# A nanobody against fatty acid binding protein 11a

The target was fatty acid binding protein 11a, and the binder was a 118-residue nanobody (VHH).

Target sequence: MVDKFVGTWKMTTSDNFDEYMKAIGVGFATRQVGNRTKPNLVVCVDEQGLICMKSQSTFKTTEIKFKLNEPFEETTADDRKTTTVMTIENGKLVQKQTWDGKESTIEREVSDGKLIAKCKMGDVVAVRTYVKEA

Starting design: QWQLVESGGGLVQAGGSLRLSCTASGFSIRNYLVGWYRQTAGNEREWVAFIYNERLSVYADSVKGRFTISRDNAKNTVYLQMNSLKPEDTAVYYCATYKLNSDEADSWGQGTPVTVSS

Predicted complex (target, then binder):
Amino acid sequence: MVDKFVGTWKMTTSDNFDEYMKAIGVGFATRQVGNRTKPNLVVCVDEQGLICMKSQSTFKTTEIKFKLNEPFEETTADDRKTTTVMTIENGKLVQKQTWDGKESTIEREVSDGKLIAKCKMGDVVAVRTYVKEA
Amino acid sequence: QWQLVESGGGLVQAGGSLRLSCTASGFSIRNYLVGWYRQTAGNEREWVAFIYNERLSVYADSVKGRFTISRDNAKNTVYLQMNSLKPEDTAVYYCATYKLNSDEADSWGQGTPVTVSS
């Protein structure tokens, strides 16, 4: 189920991410730094079946470990403390984050060696595309 | 007492160079986003450059290729190397520190004036 997401993914494009960062509350100075970063995404599964997702960049490396359908506390790269649930919906890996009465989702889909992440907050959608590392 | 102190401003001819310094006392800049802003009379402050770490800095379009921001955490100091200066660069230059995900600076310096003559 998560097998197709496993691997190291290099970001190639990022569309509308400034608007997404603005919508989730990231300040101007931090957004200028964030707009210049293209983190790698590393997905793996450990011996206990926990899924690990690591975002690696010159700005920051963050890591979450989770089981599907089980809520956990996440500290995001922009220092939000969220309650996060990861699910599989129609073949997509869906990350739902809630904090302070707000909600954002990140939907990830793999097709033809590409991972497409759609970051959603209200009406704002950012699209970030990755290719699998050779 | 927590302070940011800018230095290195002055009068320089067009095409010249200056190096500004911003030194913190009473706190460490190690985990802050640090930026330079500038302000001309009657106008709002405009950002010039931000630096997070030695490998990650960003610049306003008007200064790209001419200005370089750097930091030395051991000296608690951020620098702005300004090359190929133009009269349009004349302003009071301020440094500021930001916590991540904040719209407002935690601290500002007093400013250092730079005048670029034709």
């Amino acid at each position: 189920m998560v097998d197709k997401f496993v691997g190291t993914w290099k970001m190639t494009t990022s569309d509308n991410f400034d608007e997404y960062m603005k919508a989730i509350g990231v300040g101007f100075a931090t957004r200028q730094v964030g707009n210049r970063t293209k983190p790698n995404l590393v997905v793996c599964v450990d011996e206990q079946g926990l899924i690990c997702m690591k975002s690696q960049s010159t700005f920051k490396t963050t890591e979450i470990k989770f089981k599907l359908n089980e809520p956990f506390e996440e500290t995001t790269a922009d220092d939000r403390k969220t309650t996060t649930v990861m699910t599989i919906e129609n073949g997509k890996l869906v990350q739902k984050q809630t904090w302070d009465g707000k909600e954002s989702t990140i939907e990830r889909e793999v097709s033809d060696g590409k991972l497409i992440a759609k970051c959603k907050m209200g009406d704002v959608v950012a699209v970030r595309t990755y290719v699998k590392e050779a | 007492q927590w302070q940011l102190v800018e230095s290195g401003g002055g009068l320089v001819q067009a095409g010249g160079s200056l190096r500004l310094s911003c030194t913190a006392s009473g706190f460490s800049i190690r985990n802050y986003l640090v930026g330079w802003y500038r302000q001309t009379a009657g106008n709002e402050r405009e950002w010039v450059a931000f630096i997070y770490n030695e490998r990650l800095s960003v610049y306003a379009d008007s200064v790209k290729g001419r200005f370089t921001i750097s930091r030395d955490n051991a000296k608690n100091t951020v620098y702005l190397q300004m090359n190929s200066l133009k009269p349009e660069d004349t302003a009071v230059y301020y440094c500021a520190t930001y916590k991540l995900n904040s719209d407002e600076a935690d601290s500002w310096g007093q400013g250092t004036p730079v005048t670029v003559s034709s």

Residues are numbered sequentially along each chain, not by an antibody scheme. All structures and binding outcomes here were predicted computationally, and none was measured.

The starting design sat against a target helix and its neighbouring loops. Binder residues L33 (CDR1), W47 (framework), F50 and V58 (CDR2) and Y98 (CDR3) together covered the helix at F28, A29, Q32, V33 and R36. Binder Y52, L56 and L100 gathered around target F59, while binder N53, N101 and D103 hydrogen-bonded to the target backbone at T58, D78 and F28, respectively.

Each variant was made from, and compared with, the best design so far.

## 1. D103E

D103E in CDR3 was predicted to strengthen binding greatly and was kept. Aspartate had hydrogen-bonded to the backbone of target F28, whereas glutamate lay against target G25 and G27. Its extra methylene may have suited a surface where glycines leave the backbone exposed. Binder L33 and Y52 also reached target T30 and K60, respectively.

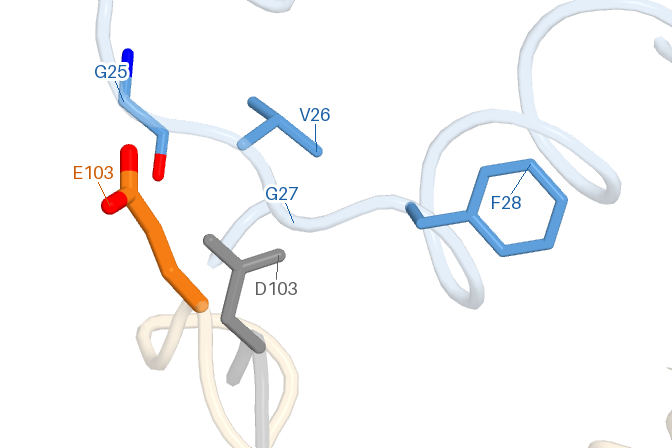
D103E beside target G25, V26, G27 and F28, with the old side chain gray, the new one orange and target residues blue. The close-ups each come from a single predicted structure, whose polar contacts are dashed; the discussion ignores those that don't recur across predictions.

## 2. Y59K

Y59K in CDR2 left expected affinity about the same and was set aside. The tyrosine had only grazed target R36, and lysine found no lasting partner, suggesting that this side chain contributed little.

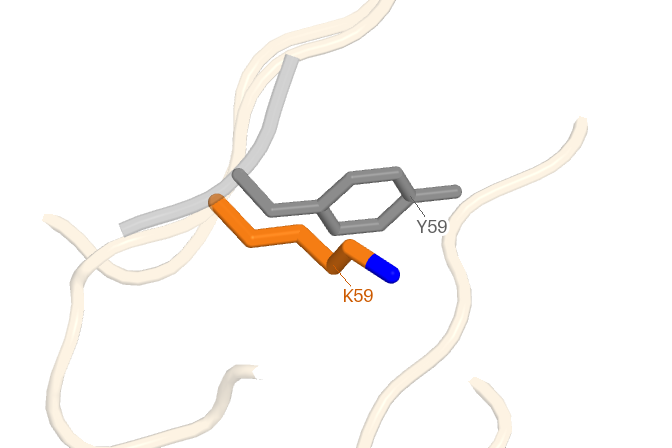
Y59K, with no target residue near enough to draw.

## 3. S102K

With S102K in CDR3, the modelled interface held steady, and serine stayed. Both side chains merely brushed target G27, so the added charge apparently had little to interact with.

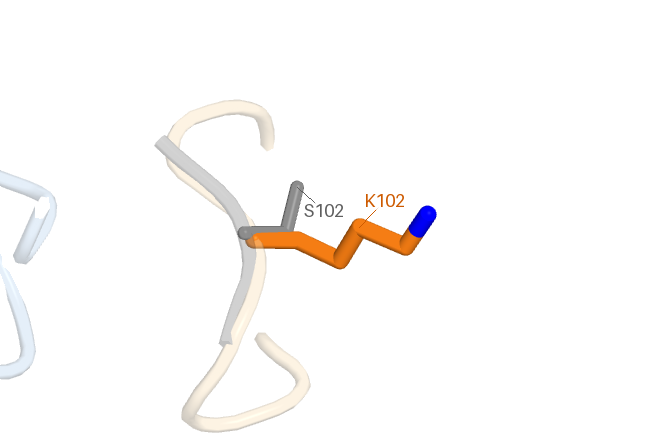
S102K, with no target residue within drawing range.

## 4. F50R/R55K/L100A

F50R/R55K/L100A was expected to reduce affinity sharply and was dropped. Binder F50 had covered target F28, A29 and Q32, binder L100 had met target F59, D78 and D79, and binder R55 had been peripheral. The variant could not be placed reliably, so its contacts were unknown. Burying a charge at 50 and removing hydrophobic bulk at 100 were both plausible causes.

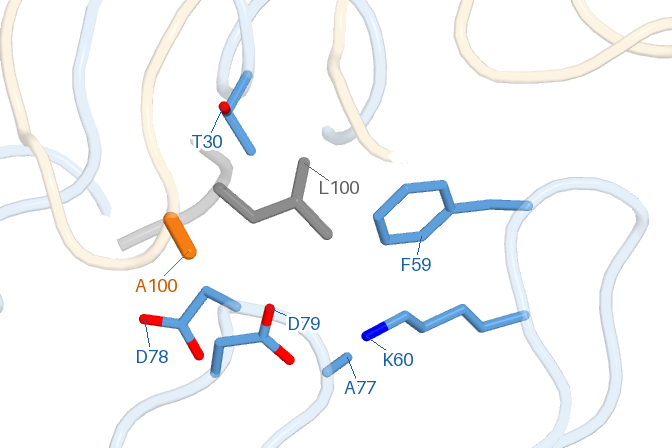
L100A laid onto the earlier design's pose, near target F59, D78 and D79.

## 5. N101Y

N101Y in CDR3 was predicted to weaken binding and was not kept. Asparagine had rested against target D79; tyrosine instead met target R80 and hydrogen-bonded to target W99. Meanwhile, binder L100 lost target D78, binder E103 lost target G25, and binder K64 approached the like-charged target R36. Accommodating the ring may have cost more than its new contacts returned.

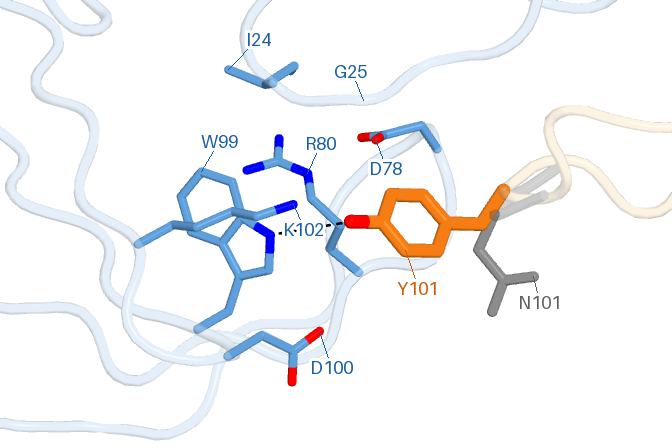
N101Y near target G25, D78, R80 and W99.

## 6. Y52R/L56D

The modelled interface deteriorated severely with Y52R/L56D in CDR2, and the pair was discarded. Binder Y52 had contacted target F59 and K60, and binder L56 had contacted target V33, T58 and F59. No dependable pose emerged. Charged groups are costly to strip of water, which probably made them a poor match for this largely nonpolar patch.

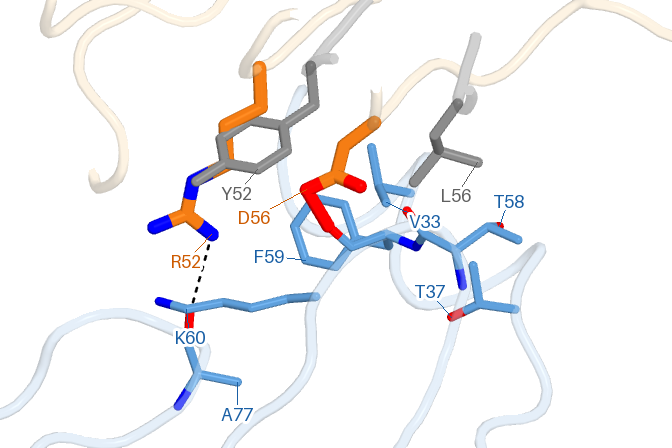
Y52R and L56D near target V33, T58, F59 and K60.

## 7. L33I/Y52W/S102K

L33I/Y52W/S102K was expected to enhance affinity and became the best design so far. Binder I33 retained leucine's contacts, and binder K102 stayed marginal. Tryptophan at 52 gave up target K60 but spanned target V33 and F59, hydrogen-bonding to the latter's backbone as binder N53 ceased to. Binder L100 also gained a backbone hydrogen bond to target T30. The broad indole ring and its NH donor offered the likeliest explanation, although no variant isolated Y52W.

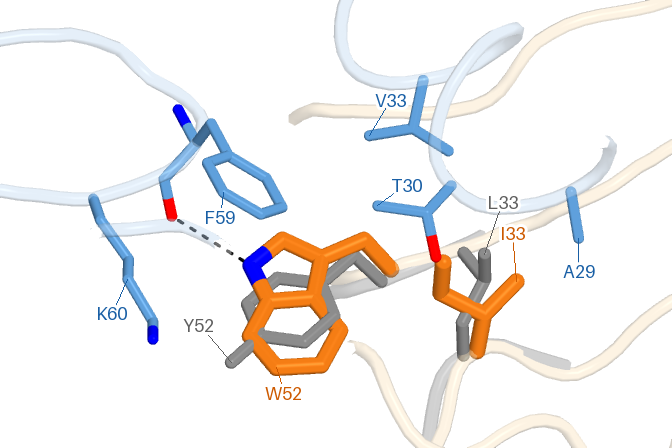
L33I and Y52W near target A29, T30, V33 and F59.

## 8. R55N/E103Y

Predicted binding hardly moved with R55N/E103Y, which was set aside. Asparagine at 55 had less contact with target T58 than arginine, while tyrosine at 103 kept target G27 and added V26. Position 103 apparently did not require a negative charge.

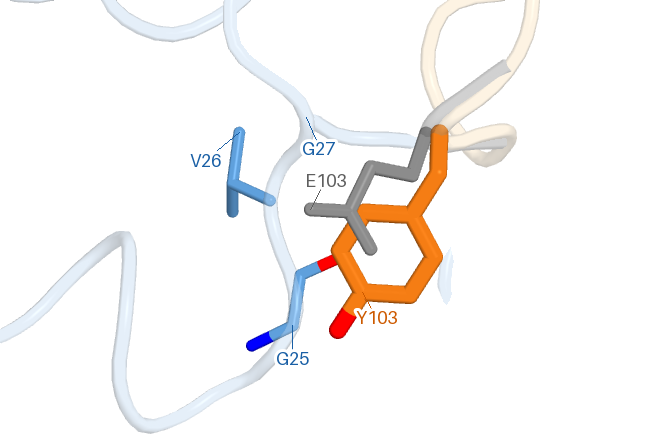
E103Y beside target G25, V26 and G27.

## 9. L56V/S57T/E103V

L56V/S57T/E103V made no clear difference to expected affinity and was not adopted. Valine at 56 preserved the nonpolar contacts with target V33 and F59, exchanging T37 for T58. Binder V103 still lay against target G27, and position 57 lost only a faint touch on target R36. A smaller hydrophobic residue seemed sufficient at 56.

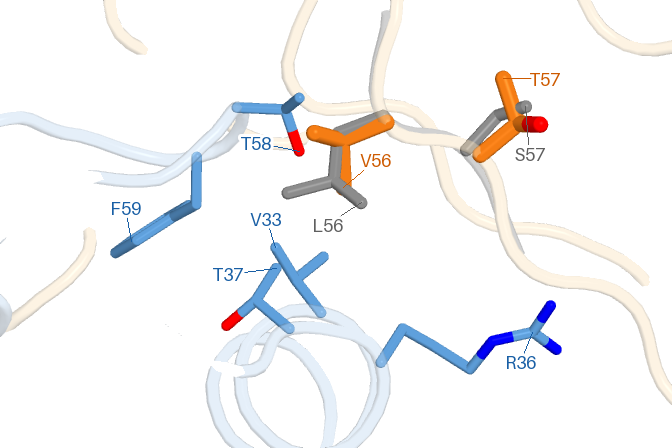
L56V and S57T near target V33, R36, T58 and F59.

## 10. W52Y/L100D

With W52Y/L100D the modelled interface deteriorated, so neither change was kept. The binder shifted, and tyrosine at 52 left target F59 for backbone hydrogen bonds to target A29 and V33. Aspartate at 100 retained none of leucine's contacts with target T30, F59, D78 and D79. Repulsion from those two target aspartates may have contributed, as may the smaller ring at 52.

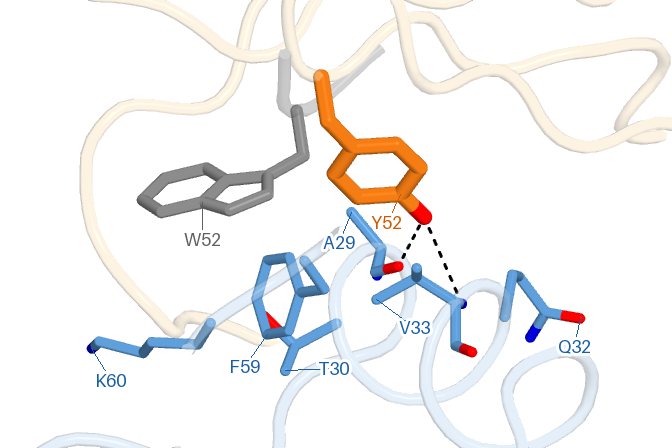
W52Y near target A29, V33 and F59.

## 11. S57E

S57E in CDR2 was predicted to leave binding essentially unchanged and was set aside. Serine had skimmed target R36, but glutamate formed no stable contact. An opposite charge in the neighbourhood did not guarantee a salt bridge.

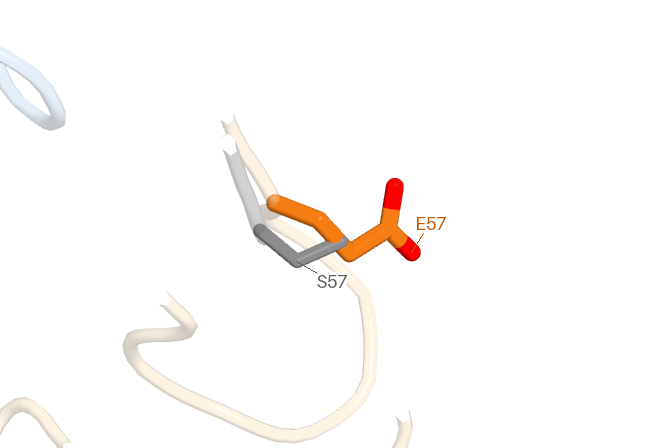
S57E, with no target residue close enough to show.

## 12. R55L/E103H

Expected affinity stayed level with R55L/E103H, which was not carried forward. Leucine at 55 leaned on target T58 as arginine had. Histidine at 103 maintained contact with target G27 and hydrogen-bonded to the backbone of target G25. Both positions appeared tolerant of varied chemistry.

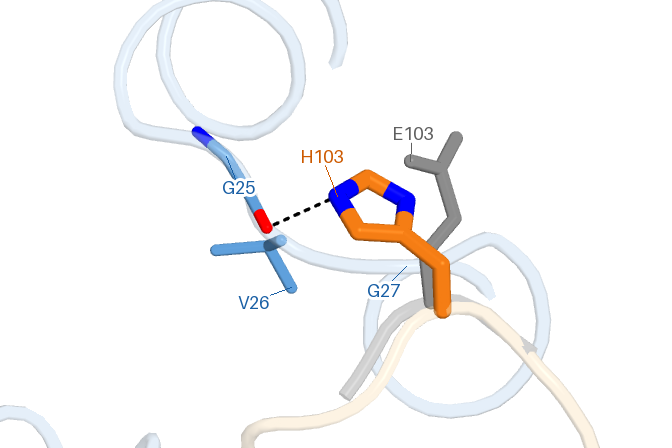
E103H beside target G25, V26 and G27.

## 13. W52Y/S57A/Y98H

W52Y/S57A/Y98H was predicted to weaken binding and was dropped. Tyrosine at 52 touched target F59 and K60 but lacked tryptophan's backbone hydrogen bond and contact with target V33. Binder H98 still met target A29, and binder A57 had no steady partner. The losses at 52 may have outweighed a new salt bridge between binder E103 and target R31, though the more polar ring at 98 could also have mattered.

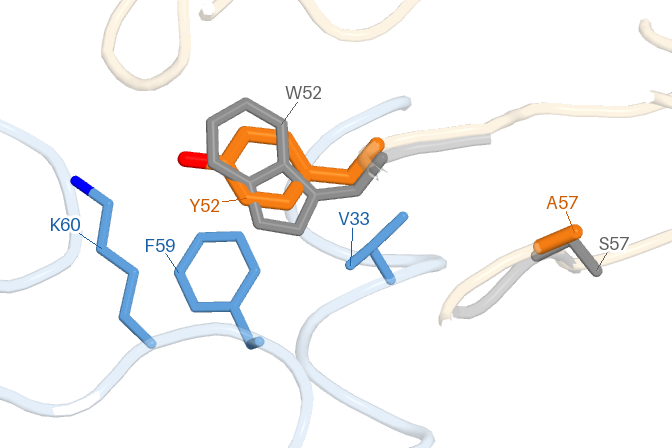
W52Y and S57A with target V33, F59 and K60.

## 14. N31G/Y98F/K102R

The modelled interface was no better or worse with N31G/Y98F/K102R, and it was set aside. Phenylalanine at 98 sat on target A29 just as tyrosine had, suggesting that the hydroxyl was dispensable. Position 31 in CDR1 remained out of steady contact, and 102 still only grazed target G27.

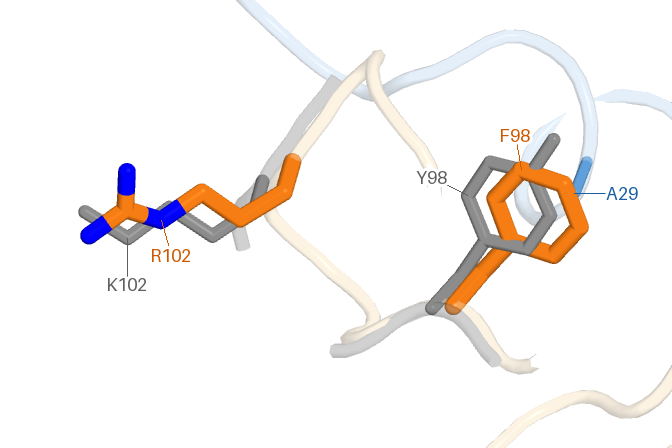
Y98F and K102R with target A29.

## 15. N53V

N53V in CDR2 had little effect on predicted binding, and asparagine was retained. Valine's side chain could not reproduce the hydrogen bond to the backbone of target T58 and scarcely reached that residue. The bond seemingly added little, perhaps because water could replace it.

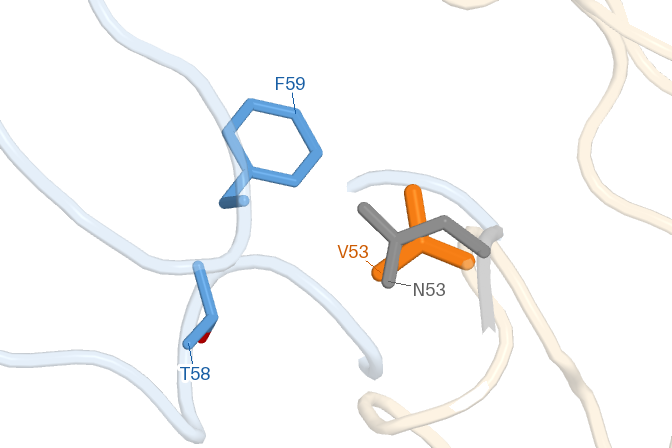
N53V beside target T58 and F59.

## 16. L56K/L100I

L56K/L100I was expected to reduce affinity and was discarded. In a shifted pose, lysine at 56 touched target F59 and hydrogen-bonded to its backbone but lost target V33 and T37. Isoleucine at 100 made no lasting contact, and binder W52 and N53 lost their bonds to the target backbone. Either the charge at 56 or the altered branching at 100 could have disturbed the fit.

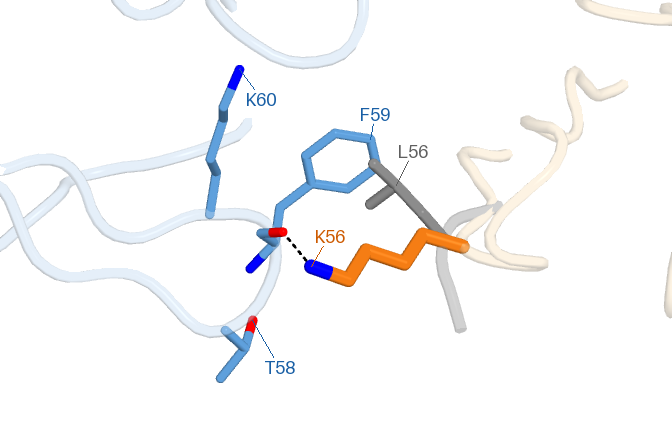
L56K near target T58, F59 and K60, with the old binder laid onto the new pose.

## 17. W52Y/N53D/R55L

W52Y/N53D/R55L was predicted to weaken binding greatly and was not kept. Tyrosine at 52 retained only its packing against target F59, while positions 53 and 55 both let go of target T58. Since N53V and R55L had been tolerated in other variants, losing tryptophan and placing an acid near backbone carbonyls were the likelier causes.

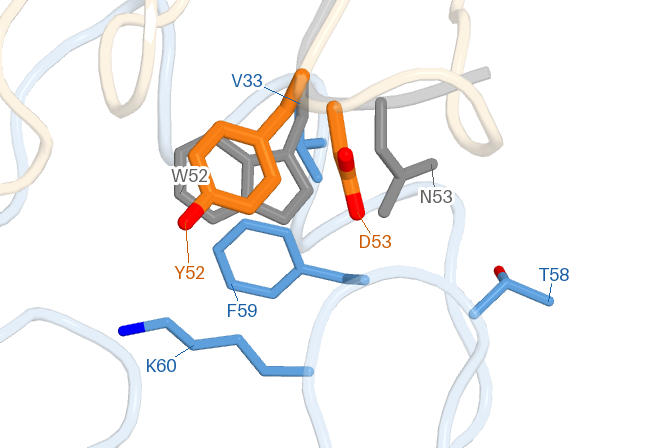
W52Y and N53D near target V33, T58 and F59.

## 18. S28T/N101G

The modelled interface improved with S28T/N101G, and both changes were kept. Binder position 28 in CDR1 made no steady contact before or after. Asparagine at 101 had touched and hydrogen-bonded to target D79; glycine instead used its backbone to bond to target T30 and the backbone of target G27. Binder L100 released target T30 and D79. Glycine's flexibility probably let CDR3 settle against the start of the helix, although N101G was not tested alone.

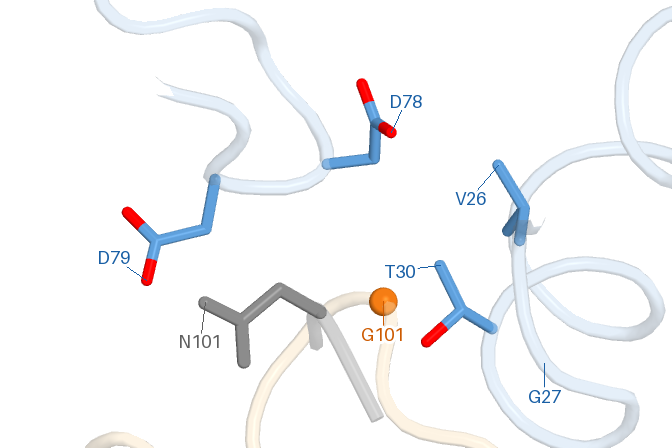
N101G near target G27, T30 and D79.

## What this target wants from a binder

The best design overall was variant 18, which carried S28T/L33I/Y52W/N101G/S102K/D103E and was predicted to bind far more strongly than the start, with a confidently modelled interface.

Final design: QWQLVESGGGLVQAGGSLRLSCTASGFTIRNYIVGWYRQTAGNEREWVAFIWNERLSVYADSVKGRFTISRDNAKNTVYLQMNSLKPEDTAVYYCATYKLGKEEADSWGQGTPVTVSS

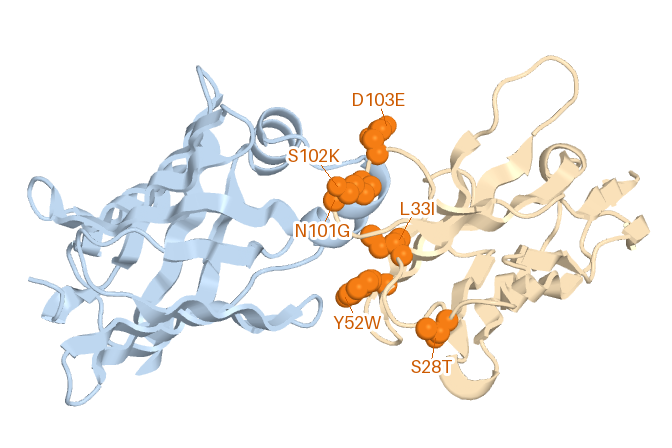
The final complex, with the target pale blue, the binder pale orange and side chains that differ from the start as orange spheres.

The predictions favored a hydrophobic cover over the target helix and target F59. On the binder, this meant aromatic W47 and F50, aliphatic I33, tyrosine or phenylalanine at 98, tryptophan at 52, leucine or valine at 56, and leucine at 100. Binder W47 and V58 contacted the helix but were never varied, and many of the other preferences rested on combined changes.

Near target G27, the predictions favored glycine at binder position 101 and glutamate over aspartate at 103, where tyrosine, valine and histidine also served. Changes at binder positions 31, 55, 57, 59 and 102 could be tolerated but offered no evident gain.

They argued against charges at binder positions 50, 52, 56 and 100, shrinking or reshaping L100, a bulky ring at 101 and possibly an acid at 53.